Researcher: How does an antibody grip a surface where charged side chains lie right beside nonpolar ones? That is the problem at this site of helices and loops on a corrinoid adenosyltransferase from Pseudomonadota.

The target is: MRLGKITTRTGDDGTTGLADGSRLPKDHPRIVAIGSVDELNSHLGLLLTEALPDEVRAELLRIQNDLFDFGGMLATPGAPFDAGKLARLDEAITRYNADLPPLREFILPGGTRAAALCHVSRSVARRAERDFNSLVQNEIAPREGLQYLNRLSDLLFVLCRVLNLAAGQPETLWQR

The starting Fv is: VH: QVQLQQSGAELVRPGTSVKISCKASGYTYTIFKIGWVKQRPGHGLEWIGDIRYRSKITNYNEKFKGKATLTADTSSSTAYMQLSSLTSEDSAVYFCATERGPDKYWGQGTTLTVSS VL: DIQMTQSSSSFSVSLGDRTTITCKASEDILNVVAWFQQKPGNAPRLLISGASKLNTGVPSRFSGSGSGKDYTLSITSLQTEDVATYYCQQALDRPTTFGGGTKLEIK

Computed backbone of the complex, before any changes:
Amino acid sequence: MRLGKITTRTGDDGTTGLADGSRLPKDHPRIVAIGSVDELNSHLGLLLTEALPDEVRAELLRIQNDLFDFGGMLATPGAPFDAGKLARLDEAITRYNADLPPLREFILPGGTRAAALCHVSRSVARRAERDFNSLVQNEIAPREGLQYLNRLSDLLFVLCRVLNLAAGQPETLWQR
Amino acid sequence: QVQLQQSGAELVRPGTSVKISCKASGYTYTIFKIGWVKQRPGHGLEWIGDIRYRSKITNYNEKFKGKATLTADTSSSTAYMQLSSLTSEDSAVYFCATERGPDKYWGQGTTLTVSS
Amino acid sequence: DIQMTQSSSSFSVSLGDRTTITCKASEDILNVVAWFQQKPGNAPRLLISGASKLNTGVPSRFSGSGSGKDYTLSITSLQTEDVATYYCQQALDRPTTFGGGTKLEIK
């Protein structure tokens, strides 16, 4: 079915539907986790409006597709997590870290516009991880999803550094 | 900005090897990897592979495995491509290229002629 | 490997005219497409990245568009310095691949 103009009012009673036809309160941990993953994916979409290195752009687009699948998994109770997606994040973290000098101090989030947007996405990924953890603690959900969101925040941190260094933007070190 | 300067043209005999250099200058700390591209008359552009400048990790187009060997010297900001067992099929212009953020920079090209 | 096809090998156009150059990918490449200009004896020059993002210093008469498998480079108000060969490149998957090139000539 083709989507056009969409307004249904089916959620006006403070609930929303799942793929299996059941309904949950909009503040249920599963619905919160779905919303947080959707928000994260929207921030990656905003980051992708920037001029980016091709390798980084390709990586972020693949992550957006994986986050869409992640949201589908959350909307389908009992669906498994695809471990291949976690392995891809691990490979990318290793690859990009190998380009970077070691850090001796914490860095402050910021730099170029692209790096700043990537830091926002990193922080949103950390919140999505906490929201997913609340779901895991209260319901049966794949723990591998928690690992995925954790790794994604790690990859986004590494990409923040890549984006700044590639632009010749010095990293701002935390002054204790 | 980043500039890439390649070594000069080469005229070599079949069966020999050649090593082409690509020296980076200007903001070299922003360079993560150097790629290599082959251009033959009438055949367009073919990606050979790339090397990550600091880690020395390489990726090759399967077509060029065994033909090309990529190395880099981080201290001199120079990448190298060695082509082995040369044949007339290897006669081409070879470019190095890199990215700085969204921008892409190319060396001037090195013409290789393999002549018997 | 993802194949990139530029259906026209050359065009002849008049100064000041608008022209488009097309590129078709064998699979969806998610807009991870670059366009290059190459003049004889020179290295390629980046014009467009991400299918539509104009590179710094490139005149605004150049633009890119497309999605999925189908991408275009447009040049409005053609100038003499625009006589060149134009290549598309997909950078989504390894090996990264180029189109066969489209040569632009002035009538």

Modeller: Every structure and binding effect here is computed, not measured. Numbering is sequential along each chain. Binder residues carry VH or VL, and the rest are the target's. Each step is compared with the parent sequence, the best design so far.

Researcher: VL A91 rests against D54. What affinity change is expected for VL A91L?

Modeller: None to speak of. Leucine still meets D54, while VH P102 loses contact with L52. Extra hydrocarbon probably offers little beside a carboxylate. Alanine stays.

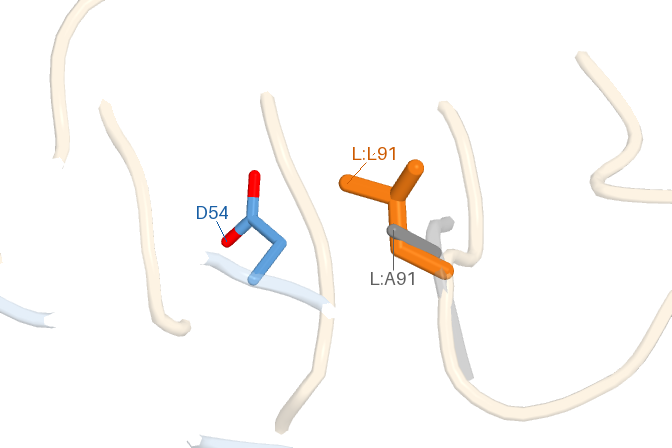
VL A91L beside D54, with the old side chain gray, the new one orange and target residues blue. In every panel, a dashed line is a polar contact in that particular model; the description keeps to bonds found in a majority of the models.

Researcher: VH F32, in CDR-H1, lies against D99, V162, L165 and A166. Is binding weaker or stronger with VH F32H?

Modeller: Much weaker, by prediction. Histidine finds no stable contact, and VH P102 loses L52. The smaller, more polar ring seems a poor match for this largely nonpolar patch, so phenylalanine stays.

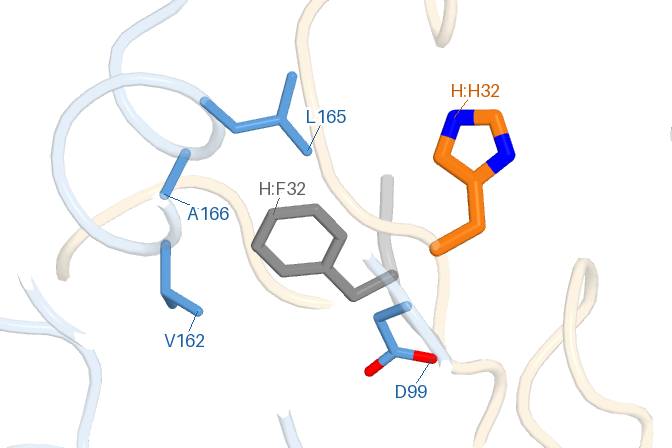
VH F32H with D99, V162, L165 and A166.

Researcher: VL D93, in CDR-L3, forms a salt bridge with R62. True or false: VL D93Q would outperform the parent sequence.

Modeller: False, they are predicted to tie. Glutamine gives up the bridge and has no lasting partner, suggesting that this ion pair contributes little overall. Aspartate remains.

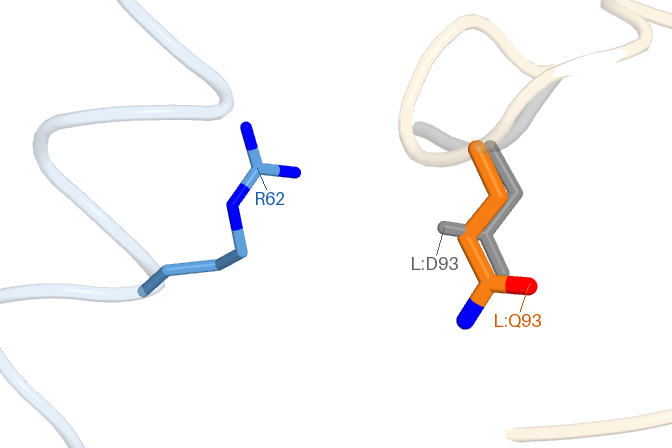
VL D93Q with R62.

Researcher: VL G50, in CDR-L2, only grazes R57. What's the effect of VL G50Q?

Modeller: Positive, as modelled. Glutamine lies against R57, and VH E99 meets P53 while nearing the like-charged E55. VH R100 loses its hydrogen bond to the A167 backbone, VH P102 loses L52, and VL V32 loses A58. Filling the space beside R57 plausibly outweighs those losses. This becomes the parent sequence.

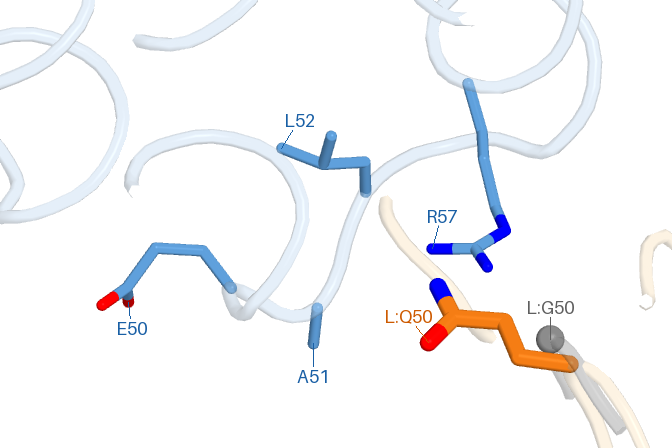
VL G50Q with E50, A51, L52 and R57.

Researcher: Back to VL D93 and its bridge to R62. If we swap in VL D93N, does the binder hold on any differently?

Modeller: Not really, the predicted hold is as before. Asparagine, similar in shape but neutral, just brushes R62. The charge again looks dispensable, but the replacement is not kept.

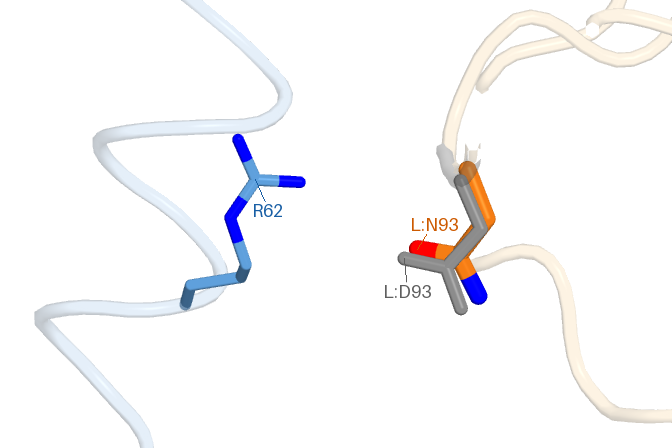
VL D93N with R62.

Researcher: VH T30, in CDR-H1, touches A166. Does VH T30Q enhance binding?

Modeller: No, computed binding is essentially unaltered. Glutamine hydrogen bonds to the backbone of A166 and A167 and touches both, plus G168, while VH E99 moves away from E55. The cost of desolvating and ordering a flexible side chain may cancel the gains. Threonine stays.

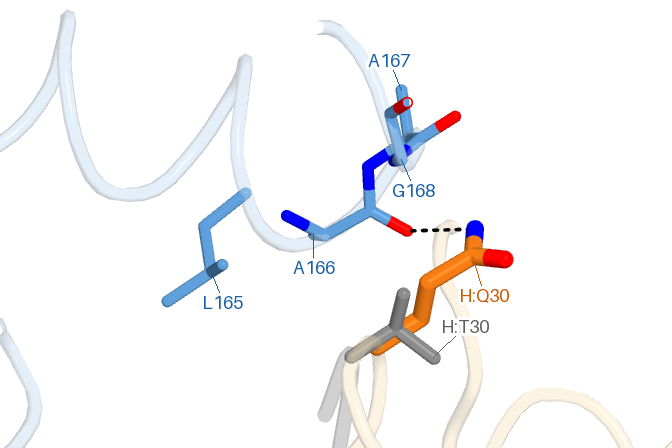
VH T30Q with L165, A166, A167 and G168.

Researcher: VL K53, in CDR-L2, now skims A51. What affinity change is expected for VL K53Y?

Modeller: Hardly any. Tyrosine makes no persistent contact, although VH E99 again leaves E55. The ring apparently finds nothing to settle against, and lysine remains.

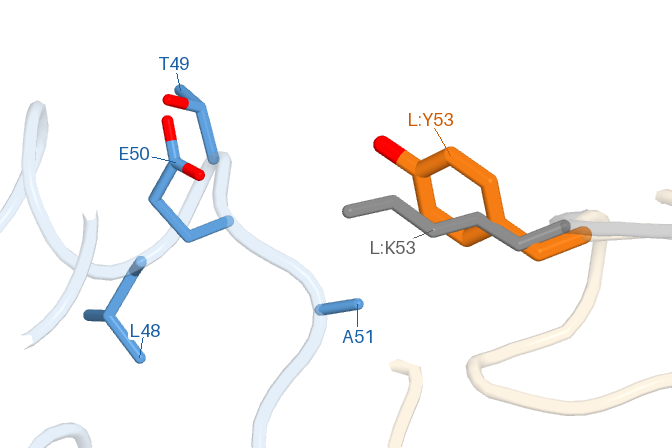
VL K53Y with L48, T49, E50 and A51.

Researcher: VH F32 still covers D99, V162, L165 and A166. Weaker or stronger with VH F32R?

Modeller: Weaker, in the prediction. Arginine forms salt bridges with E55 and D99 and still touches V162, but leaves L165 and A166. VH E99 also loses its P53 contact, its hydrogen bond to the D54 backbone and its proximity to E55. The ion pairs apparently cannot repay the lost aromatic packing, so the replacement is dropped.

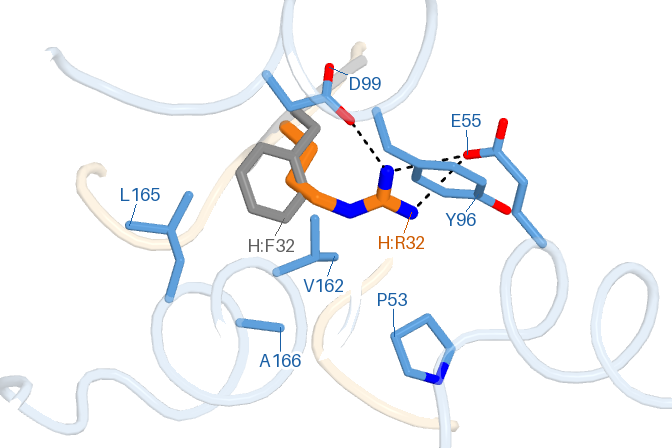
VH F32R with P53, E55, Y96, D99, V162, L165 and A166.

Researcher: On that same patch, true or false: VH F32H would outperform the parent sequence now that VL G50Q is present.

Modeller: False, it is predicted to underperform by a wide margin. Histidine scarcely reaches E55 and D99. VH R52 gains packing against D99, VH S55 hydrogen bonds to it, and VH E99 leaves E55, yet none of that seems to make up for uncovering the nonpolar patch. Phenylalanine stays.

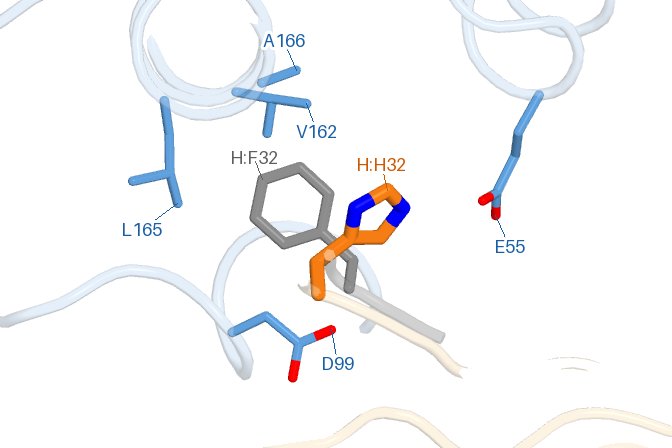
VH F32H with E55, D99, V162, L165 and A166.

Researcher: VH P102, in CDR-H3, sits against A51. What's the effect of VH P102V?

Modeller: Neutral, as computed. Valine touches both A51 and L52, and VL Q50 gains a hydrogen bond to the L52 backbone. However, VL K53 nears the like-charged R57, and VH E99 withdraws from P53, the D54 backbone and E55. Gains and losses probably balance, and proline is retained.

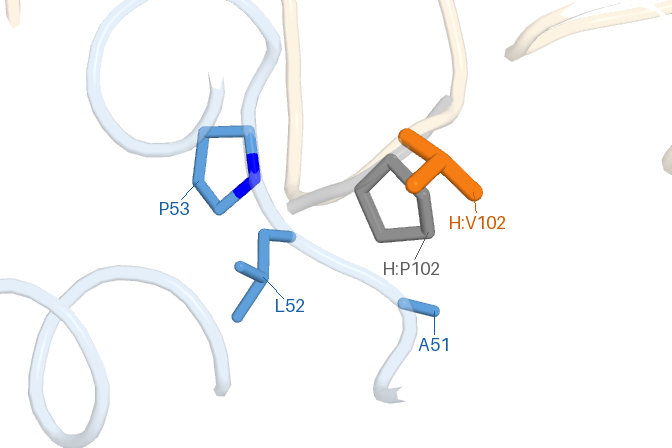
VH P102V with A51, L52 and P53.

Researcher: VH Y29, in CDR-H1, leans on G168. With VH Y29G, does the binder hold on any differently?

Modeller: Not appreciably, the predictions say. Glycine makes only glancing contact from L165 through G168, while VH T30 shifts from A166 to L165 and hydrogen bonds to its backbone. That adjustment may compensate for the missing ring. The parent sequence stands.

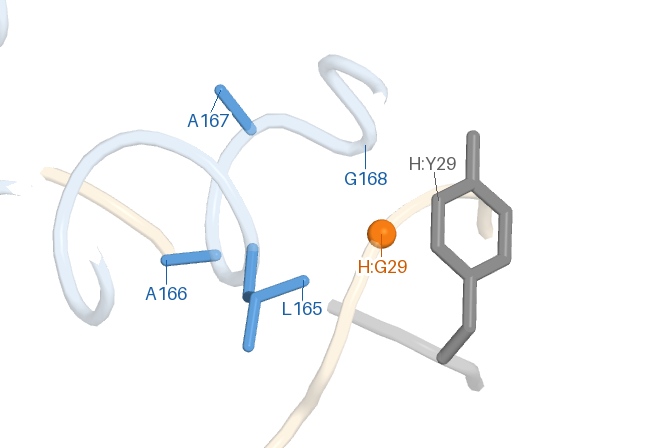
VH Y29G with L165, A166, A167 and G168, the old binder laid onto the new pose.

Researcher: VL K53 still has only its faint contact with A51. Does VL K53V enhance binding?

Modeller: No, predicted binding is about the same. Valine has no steady partner, though VH R52 gains packing against D99. Together with the tyrosine result, this suggests a peripheral position. Lysine stays.

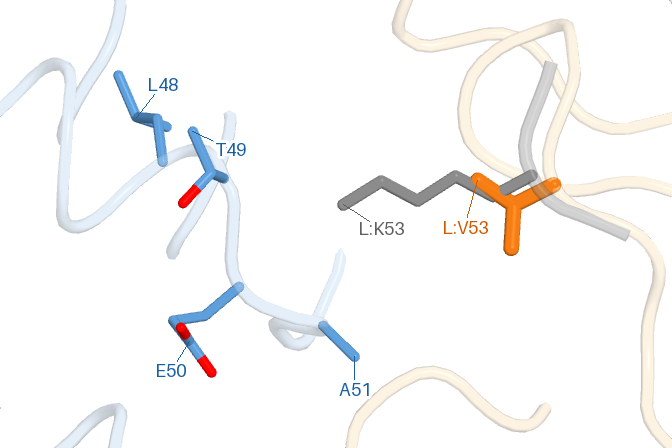
VL K53V with L48, T49, E50 and A51.

Researcher: VH G101, in CDR-H3, lightly brushes L52, P53 and A166. What affinity change is expected for VH G101M?

Modeller: An increase. Methionine nestles among A51, L52, P53, A166 and A167, with a hydrogen bond between its backbone and that of A166. VH R54 gains contact with L100 and P101 and a hydrogen bond to the L100 backbone. VH T30 and VH F32 lose A166, and VH E99 leaves E55. The flexible, nonpolar side chain probably fills a hollow that glycine leaves empty. The replacement joins the parent sequence.

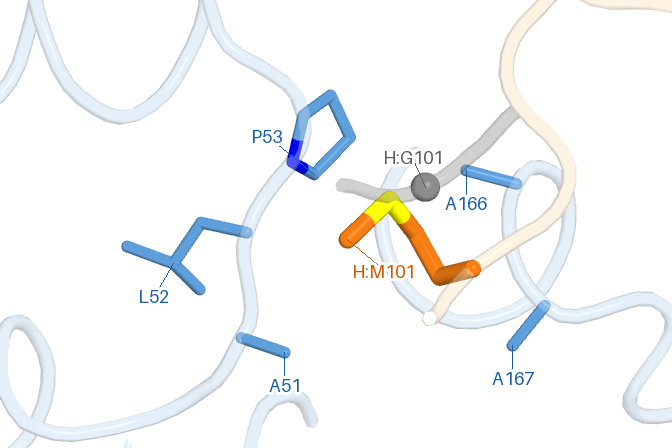
VH G101M with A51, L52, P53, A166 and A167.

Researcher: VL L30, in CDR-L1, meets L61. Weaker or stronger with VL L30Y?

Modeller: Neither, as modelled. Tyrosine only grazes L61, so close packing there may matter little. Leucine remains.

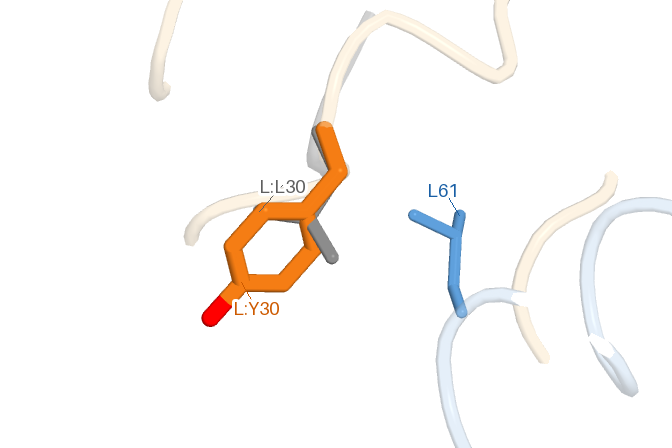
VL L30Y with L61.

Researcher: Which design is best overall?

Modeller: The one with VL G50Q + VH G101M. It is predicted to bind far better than the start, and its interface is modelled with confidence.

Its sequence is: VH: QVQLQQSGAELVRPGTSVKISCKASGYTYTIFKIGWVKQRPGHGLEWIGDIRYRSKITNYNEKFKGKATLTADTSSSTAYMQLSSLTSEDSAVYFCATERMPDKYWGQGTTLTVSS VL: DIQMTQSSSSFSVSLGDRTTITCKASEDILNVVAWFQQKPGNAPRLLISQASKLNTGVPSRFSGSGSGKDYTLSITSLQTEDVATYYCQQALDRPTTFGGGTKLEIK

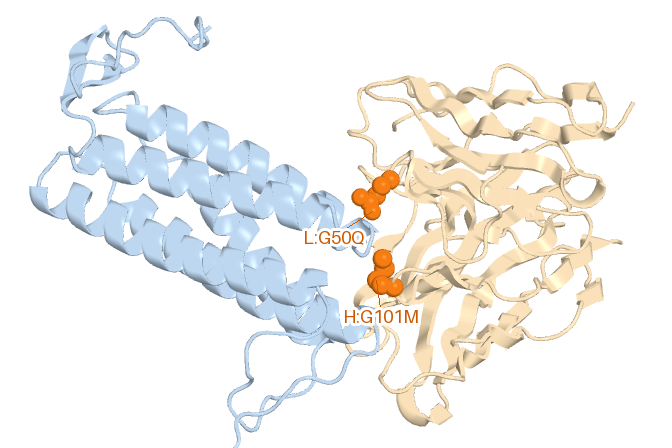
The whole final complex, with the target pale blue, the binder pale orange and the side chains of VL G50Q + VH G101M as orange spheres.

Researcher: So what does this target want from a binder?

Modeller: The predictions favor nonpolar packing in two places: phenylalanine at VH 32, against Y96, D99 and V162 in the final model, and methionine at VH 101, between the A51 to P53 loop and A166 and A167. They also favor glutamine at VL 50, which ends up lying along R57 and hydrogen bonding to it and to the L48 backbone.

Around these, positive side chains meet the target's acids. VH K33, VH R52 and VL R94 pair with E55, VH R52 also with D99, and VH K104 with D54, although no step tests their worth.

The replacements tried at VL 30, 53, 91 and 93 and at VH 29, 30 and 102 make little predicted difference, even where they add hydrogen bonds. What the predictions argue against is trading the nonpolar ring at VH 32 for histidine or arginine, even when new salt bridges come with the trade.